Designing an antibody Fv against amicyanin

The target is amicyanin from Nitrosocosmicus, possibly a single domain of it: MTINRGDKLIWVNKDFGIHTVTENQGLFGSKALRPDQTFEFTFENAGTYDYHCKLHPEMVGKIIVN

The starting Fv: VH: QVQLVQSGAEVKKPGASVKVSCKASGYTFTEYAINWVRQAPGQGLEWIGVIKPGNGKTWLDQKFKDRVTITVDKSTSTAYMELSSLRSEDTAVYYCARMETTDPLMDYWGQGTLVTVSS VL: EIVLTQSPATLSLSPGERATLSCRASESVSYGDDSFLNWFQQKPGQPPKLLIHAASTLASGVPSRFSGSGSGTDFTLTISSLEPEDFAVYFCQQIIQLPHTFGGGTKVEIK

Predicted complex (target, then binder):
């Protein structure tokens, strides 16, 4: 996913498991997200951000900030 | 008061299908998920799957994905579970259970439906 | 899939005694201070009834003689002084990931 500096992303847990949004280098991280709970983060710096679910490590994502 | 009333007991032969109903009352049907859980005689509980009635989306245990279909009819506040290609090991009591979508707690259960599969 | 192992399979006790039931998970069902582990009671011919959620929080209407403890992979249900109505089967359940699996149960029976 590609966004611009200053953009905010909102993650929503849309299933019945418990998930997190955890950036691989520790730059951001959510608490445990129950169904329909959200986490948001505003990206101030350009770069590539890899993230995962701590509870389901195969669930990964990537944000590219220009 | 919240109530889940299931259809009556079924006797089936191997290879047949069964469709169990679960009629909900006493709450807003689309605000809660419906789970299906089974219990073989003298055994523990086995989760089958869950449906969100508002949009019909389902999540199924991988063990059942090819044989089970979970549906709802919002106009009658009724959930259904259909299990096909029945085997003798499918003999069990089948329960529906209400679950809050934001806090996955199975707080109200139907009375159970015995499905017996015998040759 | 997370496997929950309950022990003992059967617990034979008298009214007034303390019951201690164990549930062990094959991987952690906790994150931070949150534990995603529930307990159910089931009497013959009845559906399961929710007793405890979040490892230690009593469901509405559940008597204070029931308590839950533990975190990570090891959890305990305690009944401080058994009443006649407490002789039943008890199941733990994890809800941290799908499928929402249950333990095999502990039957608490009258000695």
């Amino acid at each position: 996913m590609t966004i611009n500096r200053g953009d905010k992303l909102i993650w929503v847990n849309k299933d019945f498991g418990i998930h997190t949004v955890t950036e691989n280098q520790g730059l951001f991280g959510s608490k445990a997200l129950r169904p329909d709970q959200t986490f948001e983060f505003t990206f101030e710096n350009a770069g590539t951000y890899d993230y995962h679910c701590k509870l389901h490590p195969e669930m990964v994502g990537k944000i590219i900030v220009n | 008061q919240v109530q889940l009333v299931q259809s009556g007991a079924e006797v089936k032969k191997p290879g047949a299908s069964v469709k169990v109903s679960c009629k909900a009352s006493g709450y807003t049907f689309t605000e809660y998920a419906i789970n299906w859980v089974r219990q073989a005689p003298g055994q523990g509980l086995e989760w089958i799957g869950v449906i969100k009635p508002g949009n019909g989306k389902t999540w199924l245990d991988q063990k059942f994905k090819d044989r089970v279909t979970i549906t709802v009819d919002k106009s009658t506040s009724t959930a259904y579970m259909e299990l096909s290609s029945l085997r003798s090991e499918d003999t069990a009591v089948y329960y529906c259970a209400r679950m809050e979508t934001t806090d996955p707690l199975m707080d109200y259960w139907g009375q159970g439906t015995l499905v017996t599969v015998s040759s | 899939e997370i496997v929950l192992t309950q022990s003992p399979a059967t617990l034979s006790l008298s009214p007034g005694e303390r019951a201690t039931l164990s549930c062990r998970a094959s991987e952690s069902v906790s994150y931070g201070d949150d534990s995603f582990l529930n307990w159910f009671q089931q009497k013959p011919g009845q559906p399961p009834k929710l007793l405890i959620h979040a490892a230690s929080t009593l469901a509405s209407g559940v008597p204070s003689r029931f308590s839950g403890s533990g975190s990570g992979t090891d959890f305990t249900l305690t009944i401080s002084s058994l009443e006649p109505e407490d002789f039943a089967v008890y199941f733990c359940q994890q809800i941290i990931q799908l499928p929402h699996t249950f333990g095999g149960g502990t039957k608490v029976e009258i000695k």

The site consists mostly of loops. It offers nonpolar surface at Phe16, Ile18, Ala32, Pro35 and Leu55, alongside Gly17 and Thr20. Lys14, Arg34 and Lys54 bring positive charge, while Asp15 and the strand residue Asp36 bring negative charge.

Binder residues carry H: for the heavy chain or L: for the light chain, and target residues have no prefix. Numbering runs sequentially along each chain, following no antibody scheme. All structures and binding effects described here are computed, and none is measured.

1. The starting design is the current lead, and it has no reliable placement on the target, so its contacts are unknown. What does adding a hydroxyl in CDR-L1 with L:F36Y do? The mutant is expected to bind about as well as before. Its placement is also uncertain, and the mutation is not kept.

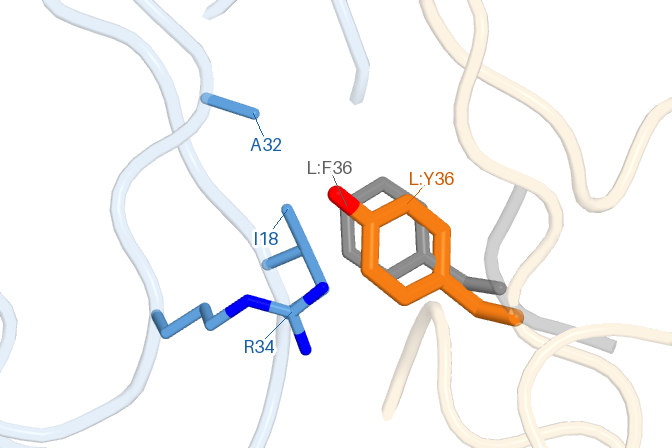
L:F36Y near target Ile18, Ala32 and Arg34, with the old side chain in gray, the new one in orange and target residues in blue. Each close-up shows one of several predicted models, with close polar atoms joined by dashes; only those that persist from model to model count as bonds in the text.

2. What if CDR-L1 takes L:S30A + L:F36P, at two positions with no assignable contacts? A weaker binder is expected, so the current lead stays. There is still no dependable pose to explain the result, although proline both removes an aromatic ring and restricts the loop backbone.

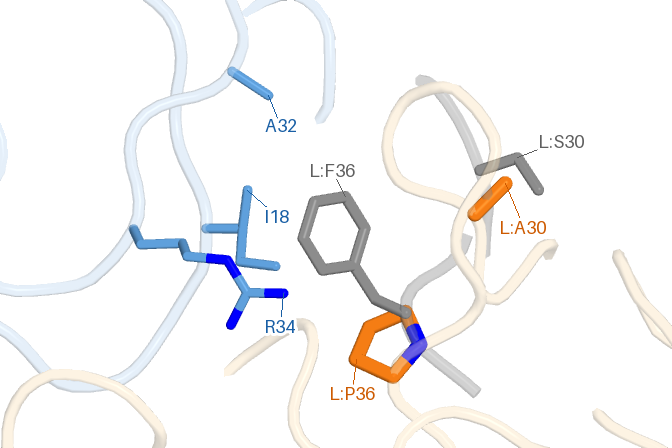
L:S30A + L:F36P, shown with target Ile18, Ala32 and Arg34.

3. How does L:F36G + L:I95R fare, removing the same ring and putting a charge in CDR-L3? This mutant is expected to be a weaker binder and is dropped. Its contacts remain unknown. A looser loop or a poorly accommodated arginine could be responsible.

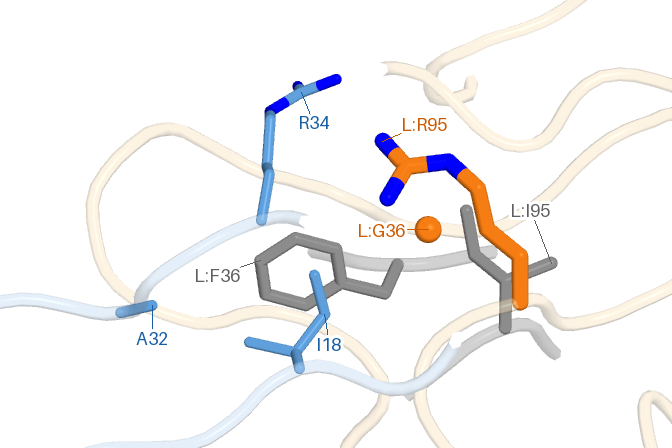
L:F36G + L:I95R, shown with target Ile18, Ala32 and Arg34.

4. H:Lys52 in CDR-H2 has no known partner either. What follows from trading its charge for an aromatic ring with H:K52Y? The expectation is a weaker binder, and lysine stays. The positive charge may matter, but without a settled pose that is only a guess.

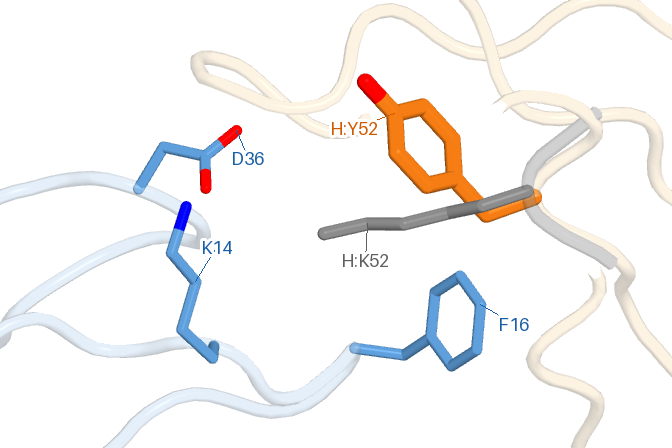
H:K52Y beside target Lys14, Phe16 and Asp36.

5. Still without contacts to go on, what should we expect of L:Y31F + L:D34E + L:L98R, two conservative changes in CDR-L1 and a new charge in CDR-L3? Together they are expected to give a weaker binder, and none is kept. The placement remains unresolved, leaving the cause unclear.

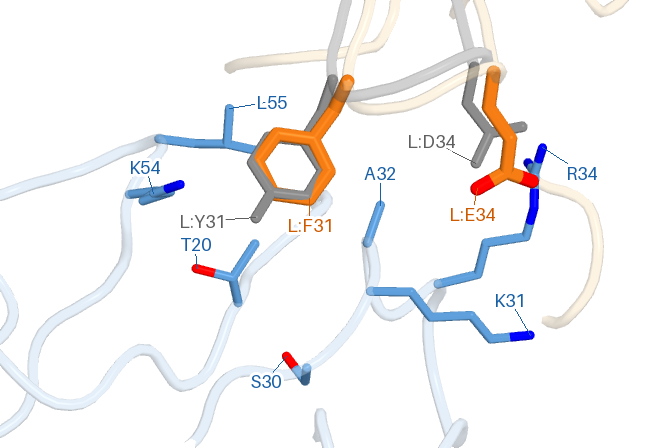
L:Y31F + L:D34E amid target residues including Thr20, Ala32, Arg34 and Leu55.

6. What does H:K52R + L:Q97K do to CDR-H2 and CDR-L3, where neither old residue has a defined partner? The mutant is expected to be a stronger binder and becomes the current lead. A credible pose now appears: H:Arg52 lies against Phe16 and forms a salt bridge with Asp36, while L:Lys97 touches Leu55 and His56 and hydrogen-bonds to the Leu55 backbone. Arginine's broad charged group may reach Asp36 better than lysine does, but either mutation could account for the gain.

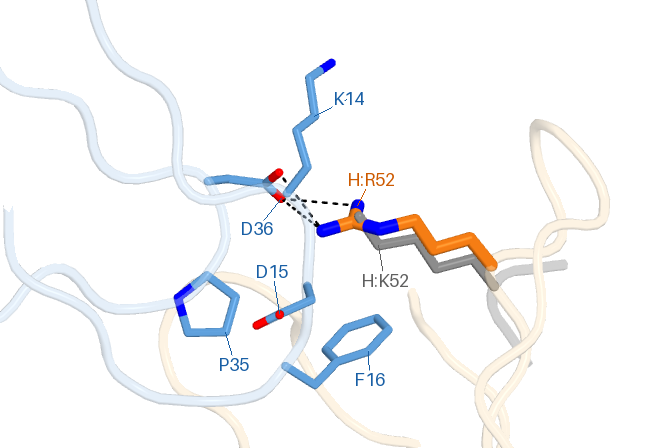
H:K52R with target residues including Phe16 and Asp36.

7. H:Pro104 in CDR-H3 rests on Pro35, and L:Gly32 in CDR-L1 makes no lasting contact. L:Ile96 in CDR-L3 touches Ile18 and Leu55 and shares a backbone hydrogen bond with Ile18. What comes of H:P104L + L:G32E + L:I96L? Expected binding is essentially unchanged, so the current lead stands. H:Leu104 adds contact with Phe16, L:Glu32 grazes Lys31 and Ala32, and L:Leu96 preserves the old contacts. The loss of a hydrogen bond from H:Thr101 to Asp36 may offset the extra packing.

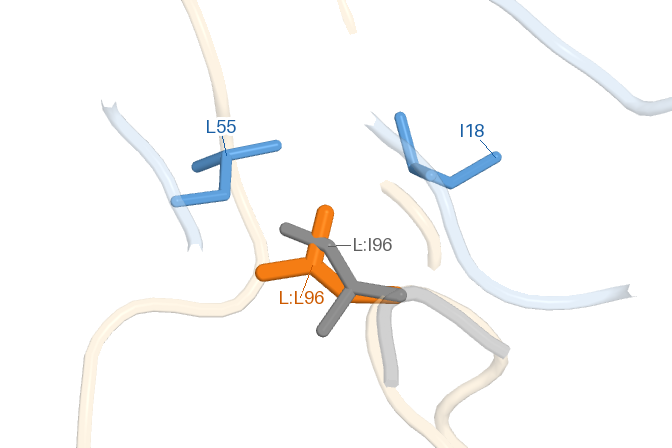
L:I96L next to target Ile18 and Leu55.

8. What happens with H:P104L alone, replacing the proline that meets Pro35? The mutant is expected to be neither a stronger nor a weaker binder and is set aside. Leucine again reaches both Phe16 and Pro35, and H:Thr101 again loses its bond to Asp36. In this background the trade appears to be even.

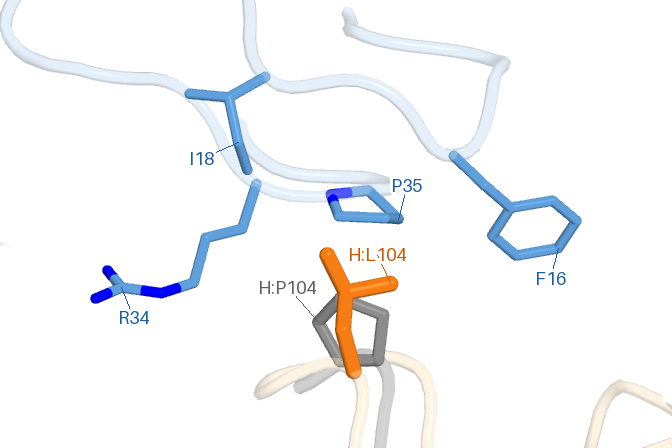
H:P104L among target Phe16, Ile18, Arg34 and Pro35.

9. L:Phe36 now lies across Ile18, Ala32 and Arg34, and L:Ile96 sits against Ile18 and Leu55. How does L:F36L + L:I96L compare? It is expected to be a weaker binder and is discarded. The pose becomes uncertain again. Since L:Leu96 keeps its contacts in mutant 7, the missing ring is the likelier cause, as leucine may not span the same surface.

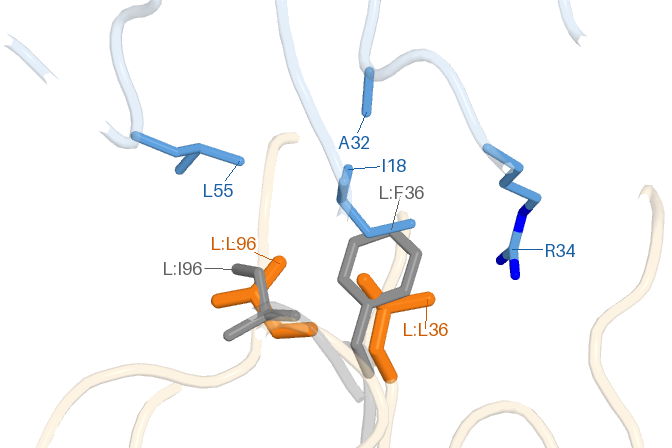
L:F36L + L:I96L with target Ile18, Ala32, Arg34 and Leu55.

10. H:Arg52 touches Phe16 and pairs with Asp36. What is the effect of H:R52F? A weaker binder is expected, and arginine is retained. The mutant cannot be placed with confidence. Phenylalanine could in principle lean on Phe16 but cannot pair with Asp36, which suggests that the salt bridge matters.

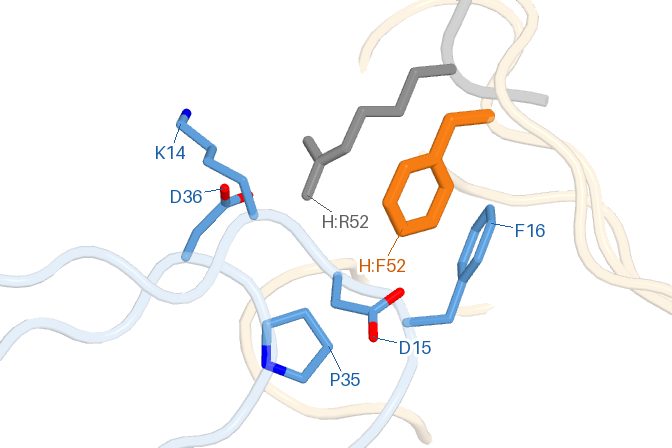
H:R52F with target residues including Phe16 and Asp36.

11. H:Asp103 in CDR-H3 forms a salt bridge with Arg34, which L:Asp34 only brushes, and L:Ile96 meets Ile18 and Leu55. Where does H:D103S + L:D34E + L:I96L leave the design? It is expected to be a stronger binder, and all three mutations enter the current lead. L:Glu34 now supplies the salt bridge, H:Ser103 makes a backbone hydrogen bond to Arg34, and L:Leu96 keeps the earlier contacts. The longer glutamate may be a better placed partner for Arg34, though its contribution is not isolated.

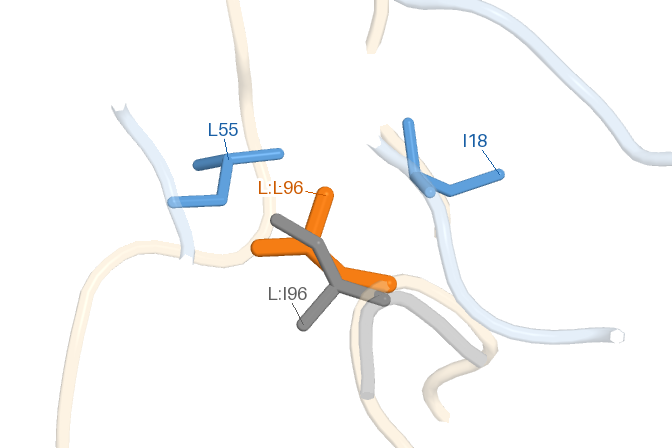
L:I96L alongside target Ile18 and Leu55.

12. In this new background H:Pro104 still rests on Pro35. What does H:P104L do here? This time the mutant is expected to be a stronger binder, and it takes over as the current lead. Leucine covers Phe16 and Pro35, while H:Thr102 gains packing on Arg34 and hydrogen bonds to Arg34 and the Pro35 backbone. H:Arg52 loses a hydrogen bond to the Lys14 backbone but also escapes that residue's like charge. The contrast with mutant 8 suggests that the intervening mutations, perhaps the neighboring serine, let the loop accommodate leucine more favorably.

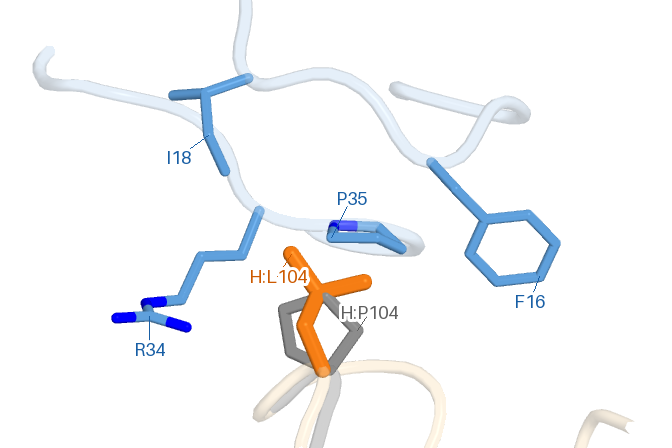
H:P104L with target Phe16, Ile18, Arg34 and Pro35.

13. L:Tyr31 contacts Thr20, Ala32, Lys54 and Leu55, whereas L:Ile95 just skims Phe16, Ile18 and Arg34. What results from L:Y31R + L:I95F? A much weaker binder is expected, and both mutations are dropped. No reliable pose remains. Arginine may be repelled by Lys54, or phenylalanine may crowd the center of the interface.

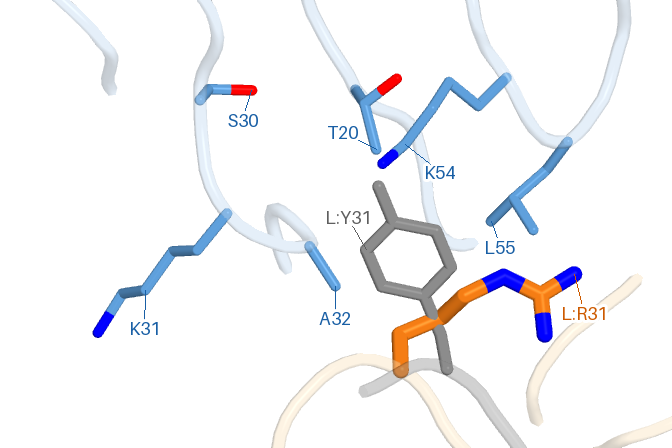
L:Y31R near target residues including Thr20, Ala32, Lys54 and Leu55.

14. H:Ala33 in CDR-H1 touches Phe16, and L:Tyr31 still spans Thr20, Ala32, Lys54 and Leu55. What about H:A33F + L:Y31L? The pair is expected to make a stronger binder and joins the current lead. H:Phe33 reaches Pro35 as well as Phe16, while L:Leu31 keeps only Ala32 and Leu55. Elsewhere, H:Trp59 gains a hydrogen bond to Asp15, H:Leu104 meets Ile18 and L:Phe36 regains Ala32. H:Arg52 and H:Thr101 leave Phe16, and the latter loses a bond to Asp36. A better nonpolar fit plausibly outweighs these losses, but neither mutation can be credited alone.

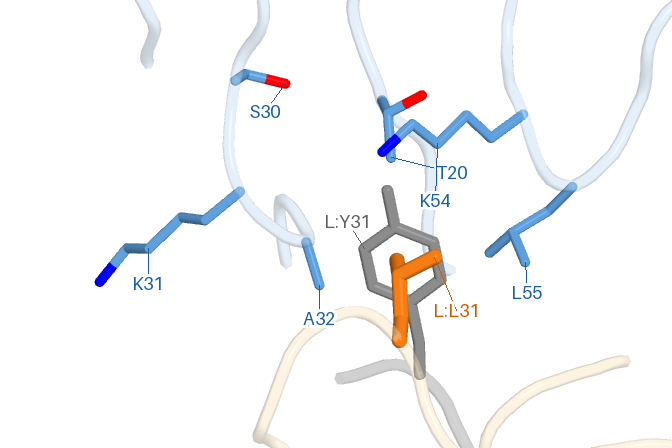
L:Y31L near target residues including Thr20, Ala32, Lys54 and Leu55.

15. H:Ser103 now only grazes Arg34, H:Leu104 lies on Ile18 and Pro35, and L:Leu98 covers Phe16 and Gly17. How does H:S103A + H:L104F + L:L98Y perform? The mutant is expected to be a much weaker binder, leaving the current lead in place. H:Ala103 has no stable contact, H:Phe104 touches Phe16, Ile18, Arg34 and Pro35, and L:Tyr98 retains Phe16 and Gly17. These contacts do not explain so large a drop, although the bulkier rings may strain the fit.

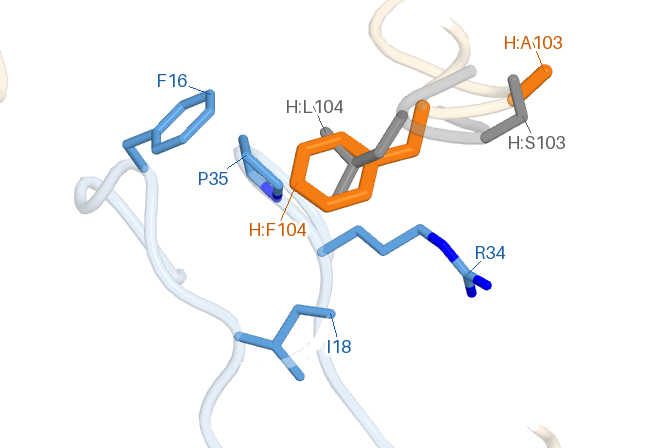
H:S103A + H:L104F among target Phe16, Ile18, Arg34 and Pro35.

16. With H:Phe33 on Phe16 and Pro35, H:Arg52 paired with Asp36 and H:Ser103 skimming Arg34, what follows from H:F33T + H:R52Y + H:S103D? The expectation is a far weaker binder, and nothing is carried forward. H:Thr33 and H:Tyr52 touch only Phe16, and H:Asp103 does not recover its salt bridge. H:Lys57 picks up Phe16 and a salt bridge with Asp15, but H:Trp59 loses its hydrogen bond, and H:Met99 and L:His100 leave Phe16. Losing the Asp36 pairing and disturbing the packing around Phe16 probably both contribute.

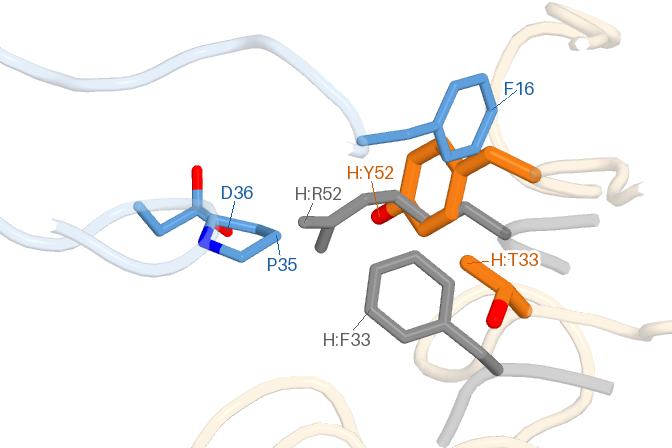
H:F33T + H:R52Y beside target Phe16, Pro35 and Asp36.

17. In CDR-H2, H:Val50 touches Phe16, while H:Trp59 lies against Asp15 and Phe16 and hydrogen-bonds to Asp15. H:Ser103 is marginally in contact with Arg34. What does H:V50W + H:W59K + H:S103Y bring? This mutant is expected to be a much weaker binder and is not adopted. H:Trp50 and H:Lys59 both touch Phe16, but the lysine misses Asp15, and H:Tyr103 hardly engages Arg34. Phe16 gains H:Arg52 and H:Lys57 as neighbors while losing H:Met99 and L:His100, which suggests that it is displaced from its pocket.

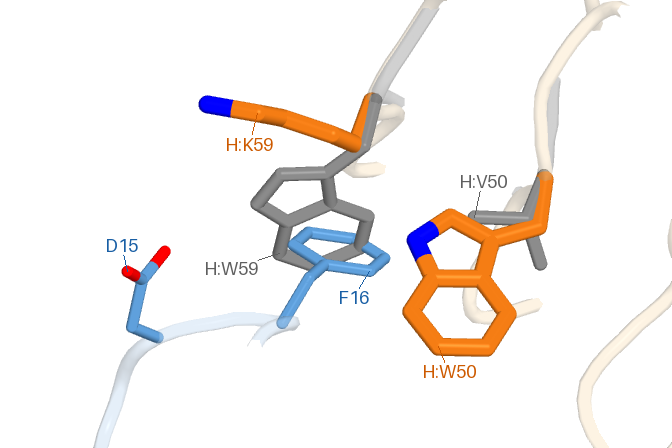
H:V50W + H:W59K beside target Asp15 and Phe16.

The best design is mutant 14, which carries H:A33F + H:K52R + H:D103S + H:P104L + L:Y31L + L:D34E + L:I96L + L:Q97K. It is expected to be a much stronger binder than the start, with moderate confidence in its modelled interface.

Its sequence: VH: QVQLVQSGAEVKKPGASVKVSCKASGYTFTEYFINWVRQAPGQGLEWIGVIRPGNGKTWLDQKFKDRVTITVDKSTSTAYMELSSLRSEDTAVYYCARMETTSLLMDYWGQGTLVTVSS VL: EIVLTQSPATLSLSPGERATLSCRASESVSLGDESFLNWFQQKPGQPPKLLIHAASTLASGVPSRFSGSGSGTDFTLTISSLEPEDFAVYFCQQILKLPHTFGGGTKVEIK

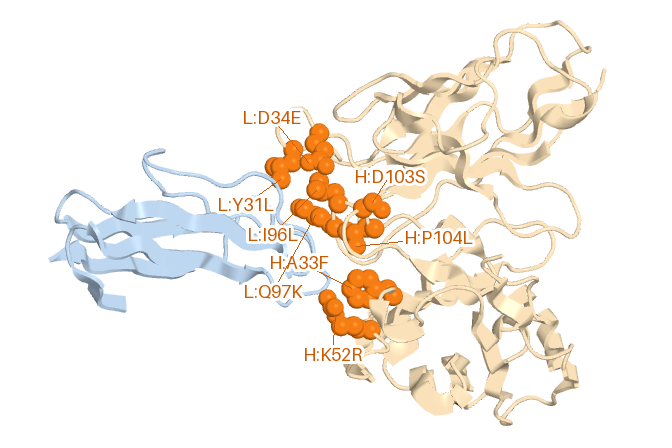
The whole final complex, with the target in pale blue, the binder in pale orange and side chains that differ from the start as orange spheres.

Against this target, the predictions favor a largely nonpolar pocket around Phe16, built from H:Phe33, framework H:Trp47, H:Val50, H:Trp59, H:Met99, L:Leu98 and L:His100. Beside it they favor an aromatic ring at L:36 over Ile18, Ala32 and Arg34, and leucine at H:104 over Ile18 and Pro35, although that leucine's benefit depends on the surrounding sequence. L:Leu31, L:Leu96 and L:Lys97 supply the packing against Leu55.

Around this core, the predictions favor matched polar partners: arginine at H:52 for Asp36, tryptophan at H:59 for Asp15, and glutamate at L:34 together with the H:Thr102 backbone for Arg34. They disfavor aromatic residues at H:52. On the less direct evidence of combined mutations, they also disfavor removing the ring at L:36, placing arginine at L:31, L:95 or L:98, and fitting large rings at H:50, H:104, L:95 or L:98.